Side-chain replacements in a minibinder against an Arcadin 1 domain

The target is an Arcadin 1 domain-containing protein from Thermoprotei, and the sequence used may represent just one domain of it.

Target sequence: MVNVFQVELIGEARIQRIMLNMAQIRLSPEDLSNPVSFQIALSRIYENLMKALEGGIKYTYVAEVRFKDSLGNQVVFAVDLGDKIPATPSERLKARISIEFYEEDEELSK

Starting binder, 64 residues: SSLTIAIRASADGAEAIIRLDGEEVEVVSADLDPSARPNEVVITLFFRRNGKRYMLRITVRFLA

The predicted pose of the binder on its target:
Amino acid sequence: MVNVFQVELIGEARIQRIMLNMAQIRLSPEDLSNPVSFQIALSRIYENLMKALEGGIKYTYVAEVRFKDSLGNQVVFAVDLGDKIPATPSERLKARISIEFYEEDEELSK
Amino acid sequence: SSLTIAIRASADGAEAIIRLDGEEVEVVSADLDPSARPNEVVITLFFRRNGKRYMLRITVRFLA
């Protein structure tokens, strides 16, 4: 990998604890397309909820990071930290954000 | 020009969406580096644009 550029910025980070069980409910257009597909989707959702209740409520930590790029546009991203949370008790923090951009050679470039 | 990055957790890992000038680029993978310092998070994103592969490394150091 060859480094193309690097920039450092000051932004904000918000770390929150989020219940994982609430993020597992999904329906697709295909799930809604006919009664059989819908019934299968409902059974899947019910099974997921029952499994979640058996295991108790599960949590993860998410960092929401905000900064402005060099043109003044806001960049926002959220990262699931799992149990790899930094040793900080604060919910809202300033953050130093370093962005490194690399170009990767293809495997067959030689 | 605008750059939008969204990284969301899923049951099977990380999901990332990168848009450059409103166009979504192909994200190959997104990963969280467990070897980061205690007050840092290091995110590695691989994506492809115009047939070439690229990597972004984003280091977020939380300030007290």
């Amino acid at each position: 990998m060859v480094n193309v550029f690097q920039v450092e910025l000051i932004g904000e980070a918000r770390i929150q604890r989020i219940m994982l069980n609430m993020a597992q409910i999904r329906l697709s257009p295909e799930d809604l397309s006919n009664p059989v597909s819908f019934q299968i989707a409902l059974s899947r959702i019910y099974e997921n909820l029952m499994k979640a209740l058996e295991g108790g409520i599960k949590y993860t930590y998410v960092a929401e990071v905000r900064f402005k790029d060099s043109l003044g546009n806001q960049v926002v991203f959220a990262v699931d930290l799992g149990d790899k949370i930094p040793a900080t008790p604060s919910e809202r923090l300033k953050a130093r954000i370093s962005i490194e951009f690399y170009e990767e050679d293809e495997e067959l470039s030689k | 020009s605008s750059l939008t990055i969204a990284i969301r957790a899923s049951a099977d890992g990380a999901e990332a969406i990168i848009r450059l000038d409103g166009e979504e680029v192909e994200v190959v993978s997104a990963d969280l580096d467990p070897s980061a310092r205690p007050n840092e998070v290091v995110i590695t994103l691989f994506f492809r644009r115009n047939g070439k592969r690229y990597m972004l490394r984003i280091t977020v150091r939380f300030l007290a």

The site consists mainly of two target strands, N73 to L81 and L93 to E103, with neighboring strands and loops. The binder's fifth strand initially pairs with the second of these through backbone hydrogen bonds. All structures and outcomes here come from computation, and no affinity has been measured. Each variant is compared with the working design, the best so far, and replacements always refer to the binder.

1. The first variant combines A6F, A9P and R61Q. Predicted binding to the target is enhanced. In the binder's fifth strand, R61 lies near the like charge of target R96, whereas neutral Q61 hydrogen-bonds to it, which plausibly relieves a repulsion. In the first strand, F6 gains contact with target A78, P9 stays against target D80, and binder I5 and I7 form backbone hydrogen bonds to those target residues. The credit cannot be divided, and all three replacements enter the working design.

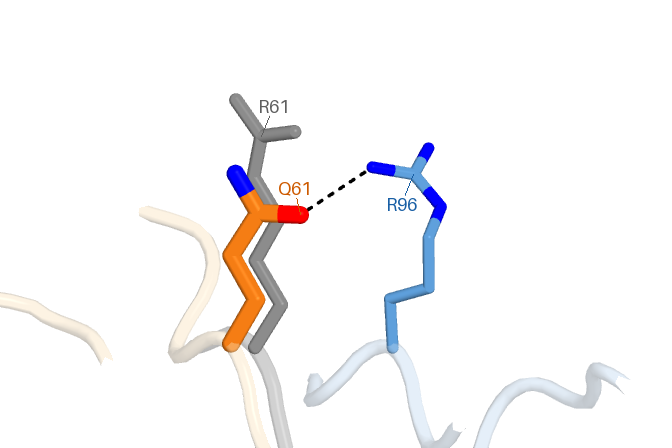
R61Q beside target R96, with the old side chain in gray, the new one in orange and the target in blue. Only one of the repeated predictions is pictured each time, with dashes for its possible hydrogen bonds; the text counts only contacts that most of the models share.

2. Applied to the fifth strand, Y54F and M55Q are predicted to be neutral for binding. F54 rests against target F101 and E103 as tyrosine does, suggesting that the hydroxyl adds little. Q55 keeps the backbone pairing and side-chain contact with target Y102, although binder R57 loses its salt bridge to target E100. Neither replacement is kept.

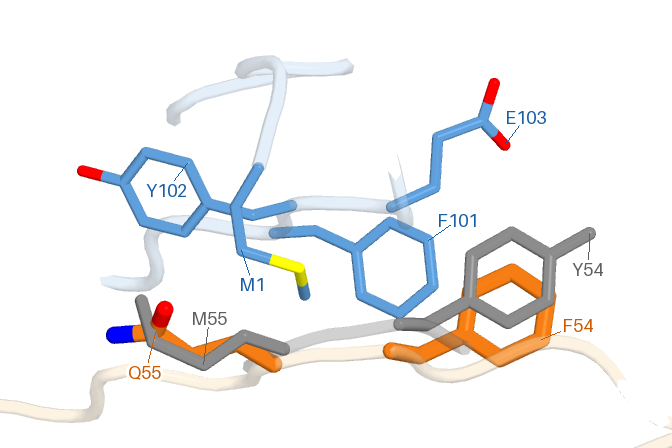
Y54F and M55Q with target M1, F101, Y102 and E103.

3. The model indicates that R19D, P34I and Q61E leave the interface about as strong as before. Position 19, in the second strand, has no lasting target contact in either form. I34, in the third, adds target L81 to proline's contact with target K84. E61 turns the hydrogen bond with target R96 into a salt bridge, but these apparently favorable contacts bring no net gain. The working design stands.

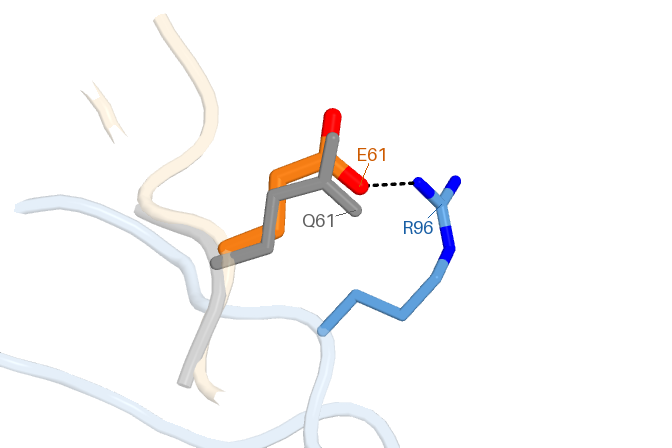
Q61E beside target R96.

4. In silico, L3M, I7E and F46V should lower affinity. Binder I7 pairs with the backbone of target A78 and D80 and lies against target V79, whereas E7 only grazes A78. Neighboring first-strand contacts disappear too, so a charge beside this nonpolar surface may disrupt the pairing. M3 reaches target F101, and position 46 has no persistent contact before or after. The variant is discarded.

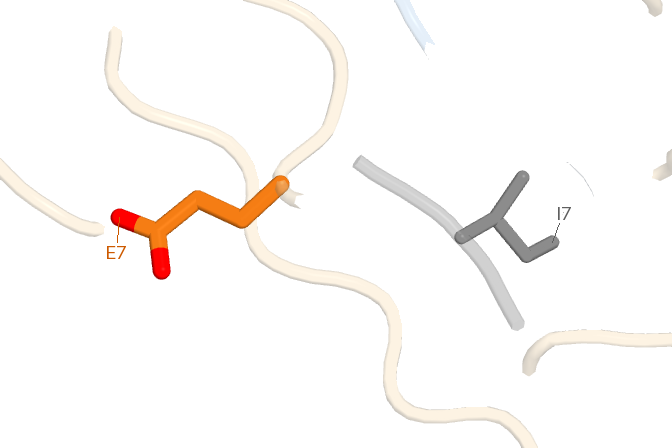
I7E, with the old binder laid onto the new pose and no target residue near enough to be drawn.

5. Judging from the model, L3Q, L56F and F62M likely diminish binding. The ring of binder F62 sits among target A13, A63, P86 and L93; flexible M62 loses A63, gains L81 and may fill this hydrophobic pocket less well. F56 adds target I99 to its contact with F101, and Q3 pairs with the backbone of target Q74 and V76. The binder also shifts and loses the contacts of I7 and L32 with target V79, making the cause hard to locate. None is retained.

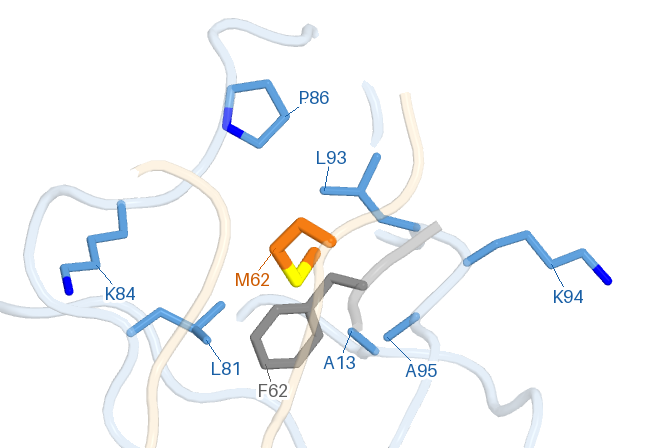
F62M among target A13, L81, P86, L93 and nearby residues.

6. Taken together, T4I, I5V and P34I rate as a predicted gain for binding. The smaller V5 still meets target F77 and extends its backbone pairing from target A78 to V76, while binder L3 pairs with target Q74. I4, like threonine, only brushes target V76. I34 again reaches target L81. Because P34I also occurs in the neutral variant 3, better first-strand pairing is an attractive but unproven explanation. All three are carried forward.

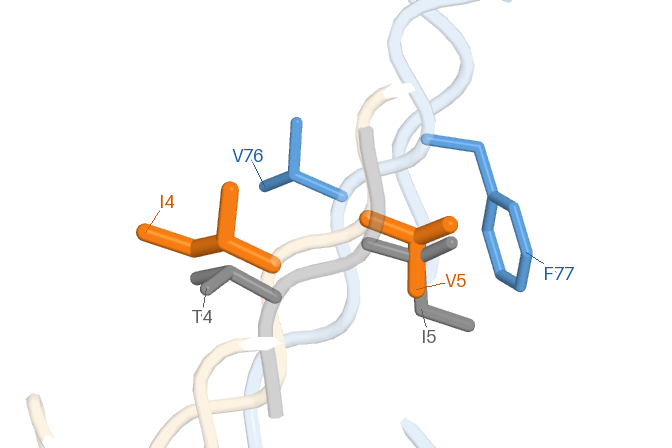
T4I and I5V beside target V76 and F77.

7. Here I34R, L56V and L63A are examined. Predicted binding is diminished. Near the binder's end, L63 lies against target K94, A95 and R96; alanine keeps only K94, and binder Q61 loses its side-chain hydrogen bond to R96. Thinner coverage here may explain the decline. R34 retains contact with target L81 and K84 and hydrogen-bonds to their backbone, while V56 still meets target F101. The working design is unchanged.

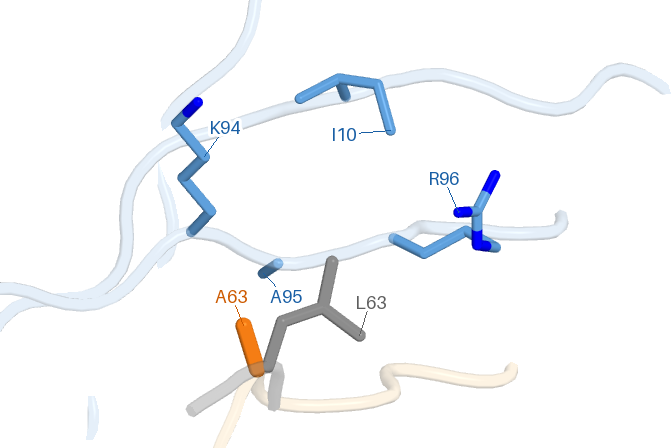
L63A with target I10, K94, A95 and R96.

8. In this binder, I17Q, K52N and T59L are predicted to have little effect on binding. K52, in the fifth strand, forms salt bridges with target E103 and E106 that the short, neutral N52 cannot make. These may be dispensable, or offset by a new bridge from binder R53 to target E104. L59 preserves the backbone pairing with target S98, and position 17 stays out of the interface. The replacements are not adopted.

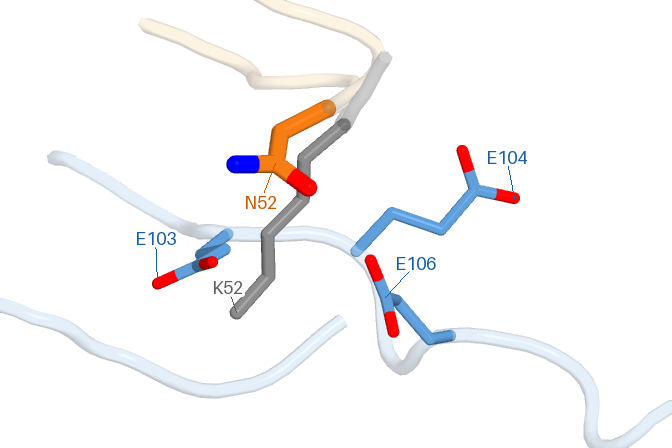
K52N near target E103, E104 and E106.

9. The model has L3Y, N39D and R53Q weakening the interface. Y3 keeps the backbone pairing and the contact with target V75, and adds target N73. In a binder loop, D39 largely loses asparagine's contact with target P86. Q53 still pairs with target E104 and now touches target M1. Both N39D and R53Q make the binder more negative, which may suit this acidic target poorly, but the contacts give no clear explanation. The variant is set aside.

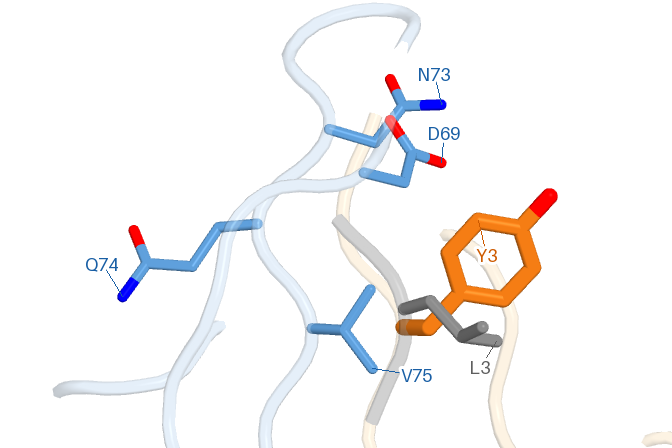
L3Y with target D69, N73, Q74 and V75.

10. By computation, I7A and I43A should raise affinity. A7 gives up contact with target V79 but, unlike E7 in variant 4, preserves backbone pairing with target A78 and D80. In the fourth strand, A43 still meets target F77, now joined by binder V41, while binder S1 and I4 engage target Q74 and V76, respectively. Removing bulk may let the sheets settle together more comfortably. The pair, whose separate effects are unknown, enters the working design.

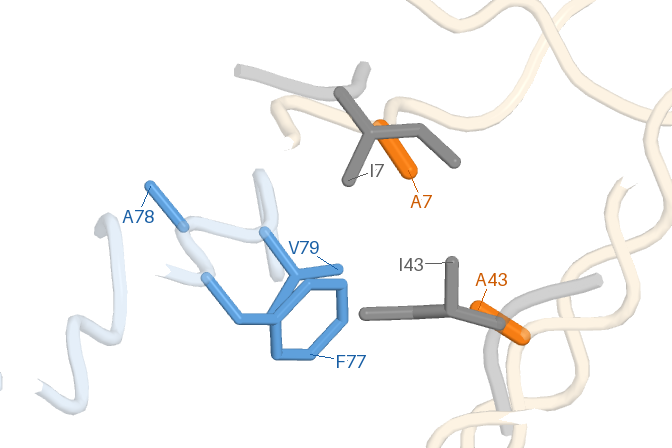
I7A and I43A with target F77, A78 and V79.

11. According to the model, K52R and A64N likely have no real effect on binding. In the current working design K52 makes only slight contact with target E103, whereas R52 forms a salt bridge to it. Terminal N64 merely skims target T88, where alanine has no regular contact. With variant 8, this suggests that charge pairing at position 52 matters little. Neither is kept.

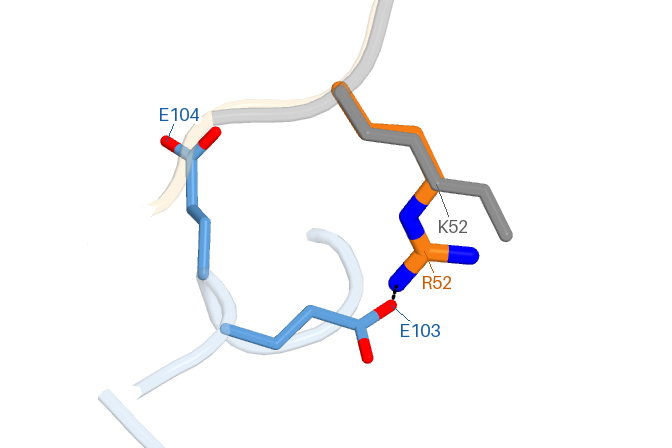
K52R beside target E103 and E104.

12. The set A11P, A36P and F47Y counts as neutral for predicted binding. Both prolines fall in binder loops, P11 away from the target and P36 just within reach of target K84. In the fourth strand, Y47 loses most of phenylalanine's contact with target F101, and binder Y54 loses that contact too. New contacts from binder P38 to target K84 and I85 may compensate. The working design remains.

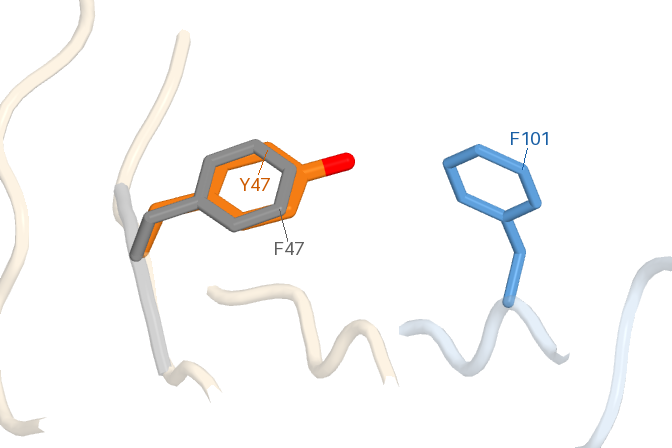
F47Y beside target F101.

13. The next variant carries V5K, V41F and F47M. Predicted binding is greatly diminished. K5 loses valine's contact with target F77 and its backbone pairing with target V76 and A78, while binder S1 and L3 let go of target Q74. A charge facing this hydrophobic surface is a likely cause. However, F41, still against target F77 and V79, may crowd the region where trimming is favored in variant 10, and M47 retains little contact with target F101. All are dropped.

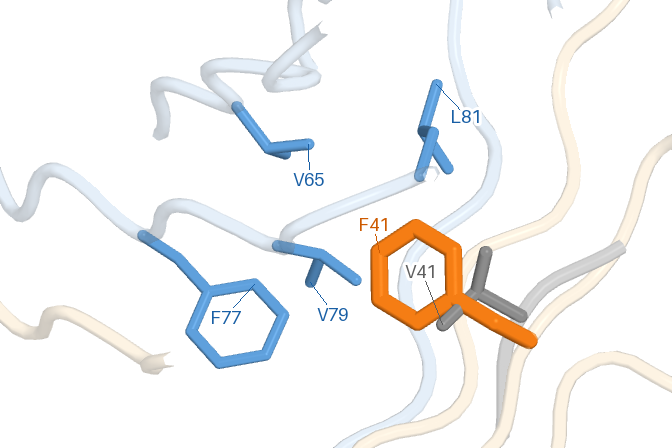
V41F among target V65, F77, V79 and L81.

14. Introduced together, Y54R and T59I are predicted to be neutral for binding. R54 keeps tyrosine's contacts with target F101 and E103 and adds a salt bridge to the latter, as its long chain and charged tip allow. I59 pairs with target S98 through the backbone, as threonine and leucine do, so side-chain identity seems secondary there. Neither replacement is retained.

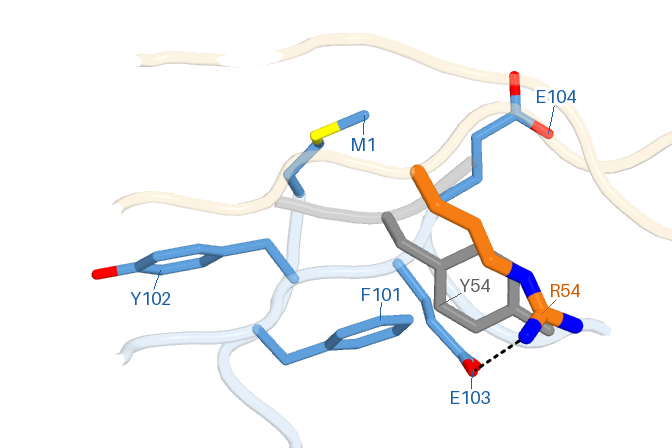
Y54R with target F101, E103 and their neighbors.

15. The model finds that Y54R and L56V leave the strength of the interface essentially intact. R54 again bridges to target E103, but it and binder F47 lose target F101, which V56 still touches and binder L3 now reaches. Tolerance of L56V here suggests that I34R or L63A accounts for the decline in variant 7, although the backgrounds differ. The working design stands.

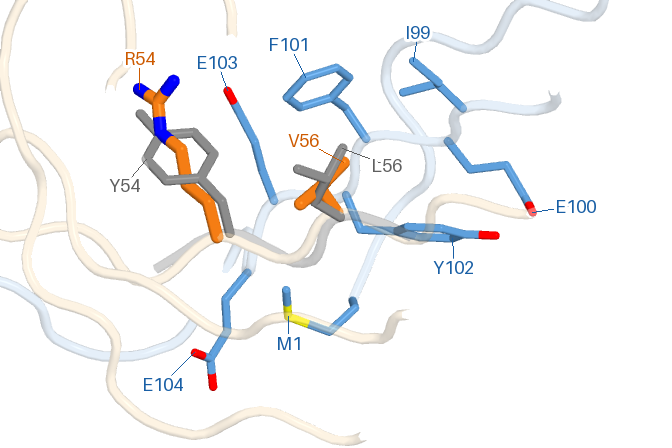
Y54R and L56V along target I99 to E104, with M1 nearby.

16. In silico, I34V, R53K and L63W should reduce affinity. The shorter V34 keeps target K84 but loses L81. K53 preserves backbone pairing with target E104 without arginine's salt bridge. W63 adds target I10 and R96 to leucine's contacts with K94 and A95, so a broader footprint does not ensure improvement. The lost contacts or tryptophan's bulk could be responsible, and none of the replacements is kept.

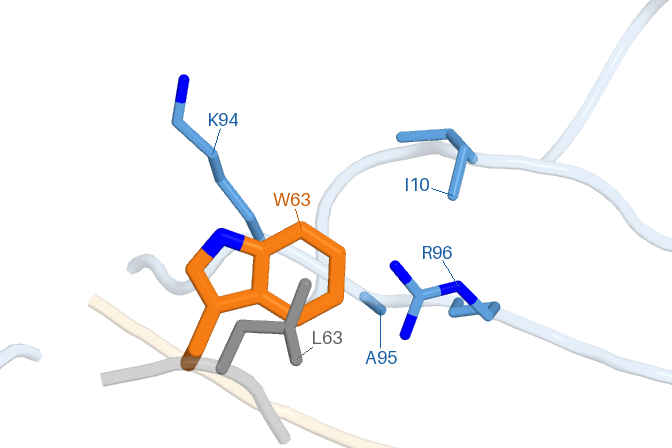
L63W with target I10, K94, A95 and R96.

The best design overall is variant 10, which carries T4I, I5V, A6F, I7A, A9P, P34I, I43A and R61Q. It is predicted to bind far better than the starting design, with a confidently modelled interface.

Final binder: SSLIVFARPSADGAEAIIRLDGEEVEVVSADLDISARPNEVVATLFFRRNGKRYMLRITVQFLA

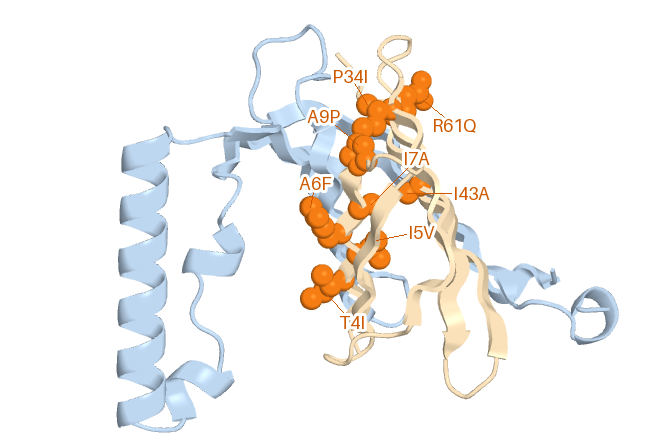
The final complex, with the target in pale blue, the binder in pale orange and side chains that differ from the start as orange spheres.

The predictions favor a binder that pairs with both target strands, using positions 1 to 7 along target Q74 to D80 and positions 53 to 63 along target E104 back to K94. Between them, target F77 and V79 appear to suit compact nonpolar side chains: valine at binder positions 5 and 41 and alanine at 7 and 43. The favored design also has F62 in the hydrophobic pocket by target A13 and L93, I34 against target L81, L63 against target K94 and A95, and a nonpolar residue at 56 against target F101. Beside target R96, glutamine at 61 is favored over arginine, and glutamate seems tolerated.

Positions 52, 54, 55 and 59 accept varied side chains, and extra salt bridges to target E103 bring no predicted gain. The clearest thing to avoid is a charge at 5 or 7, where it accompanies loss of strand pairing. Added bulk at 41 and replacement of L3, R53, F62 or L63 also warrant caution, though each is seen only alongside other changes.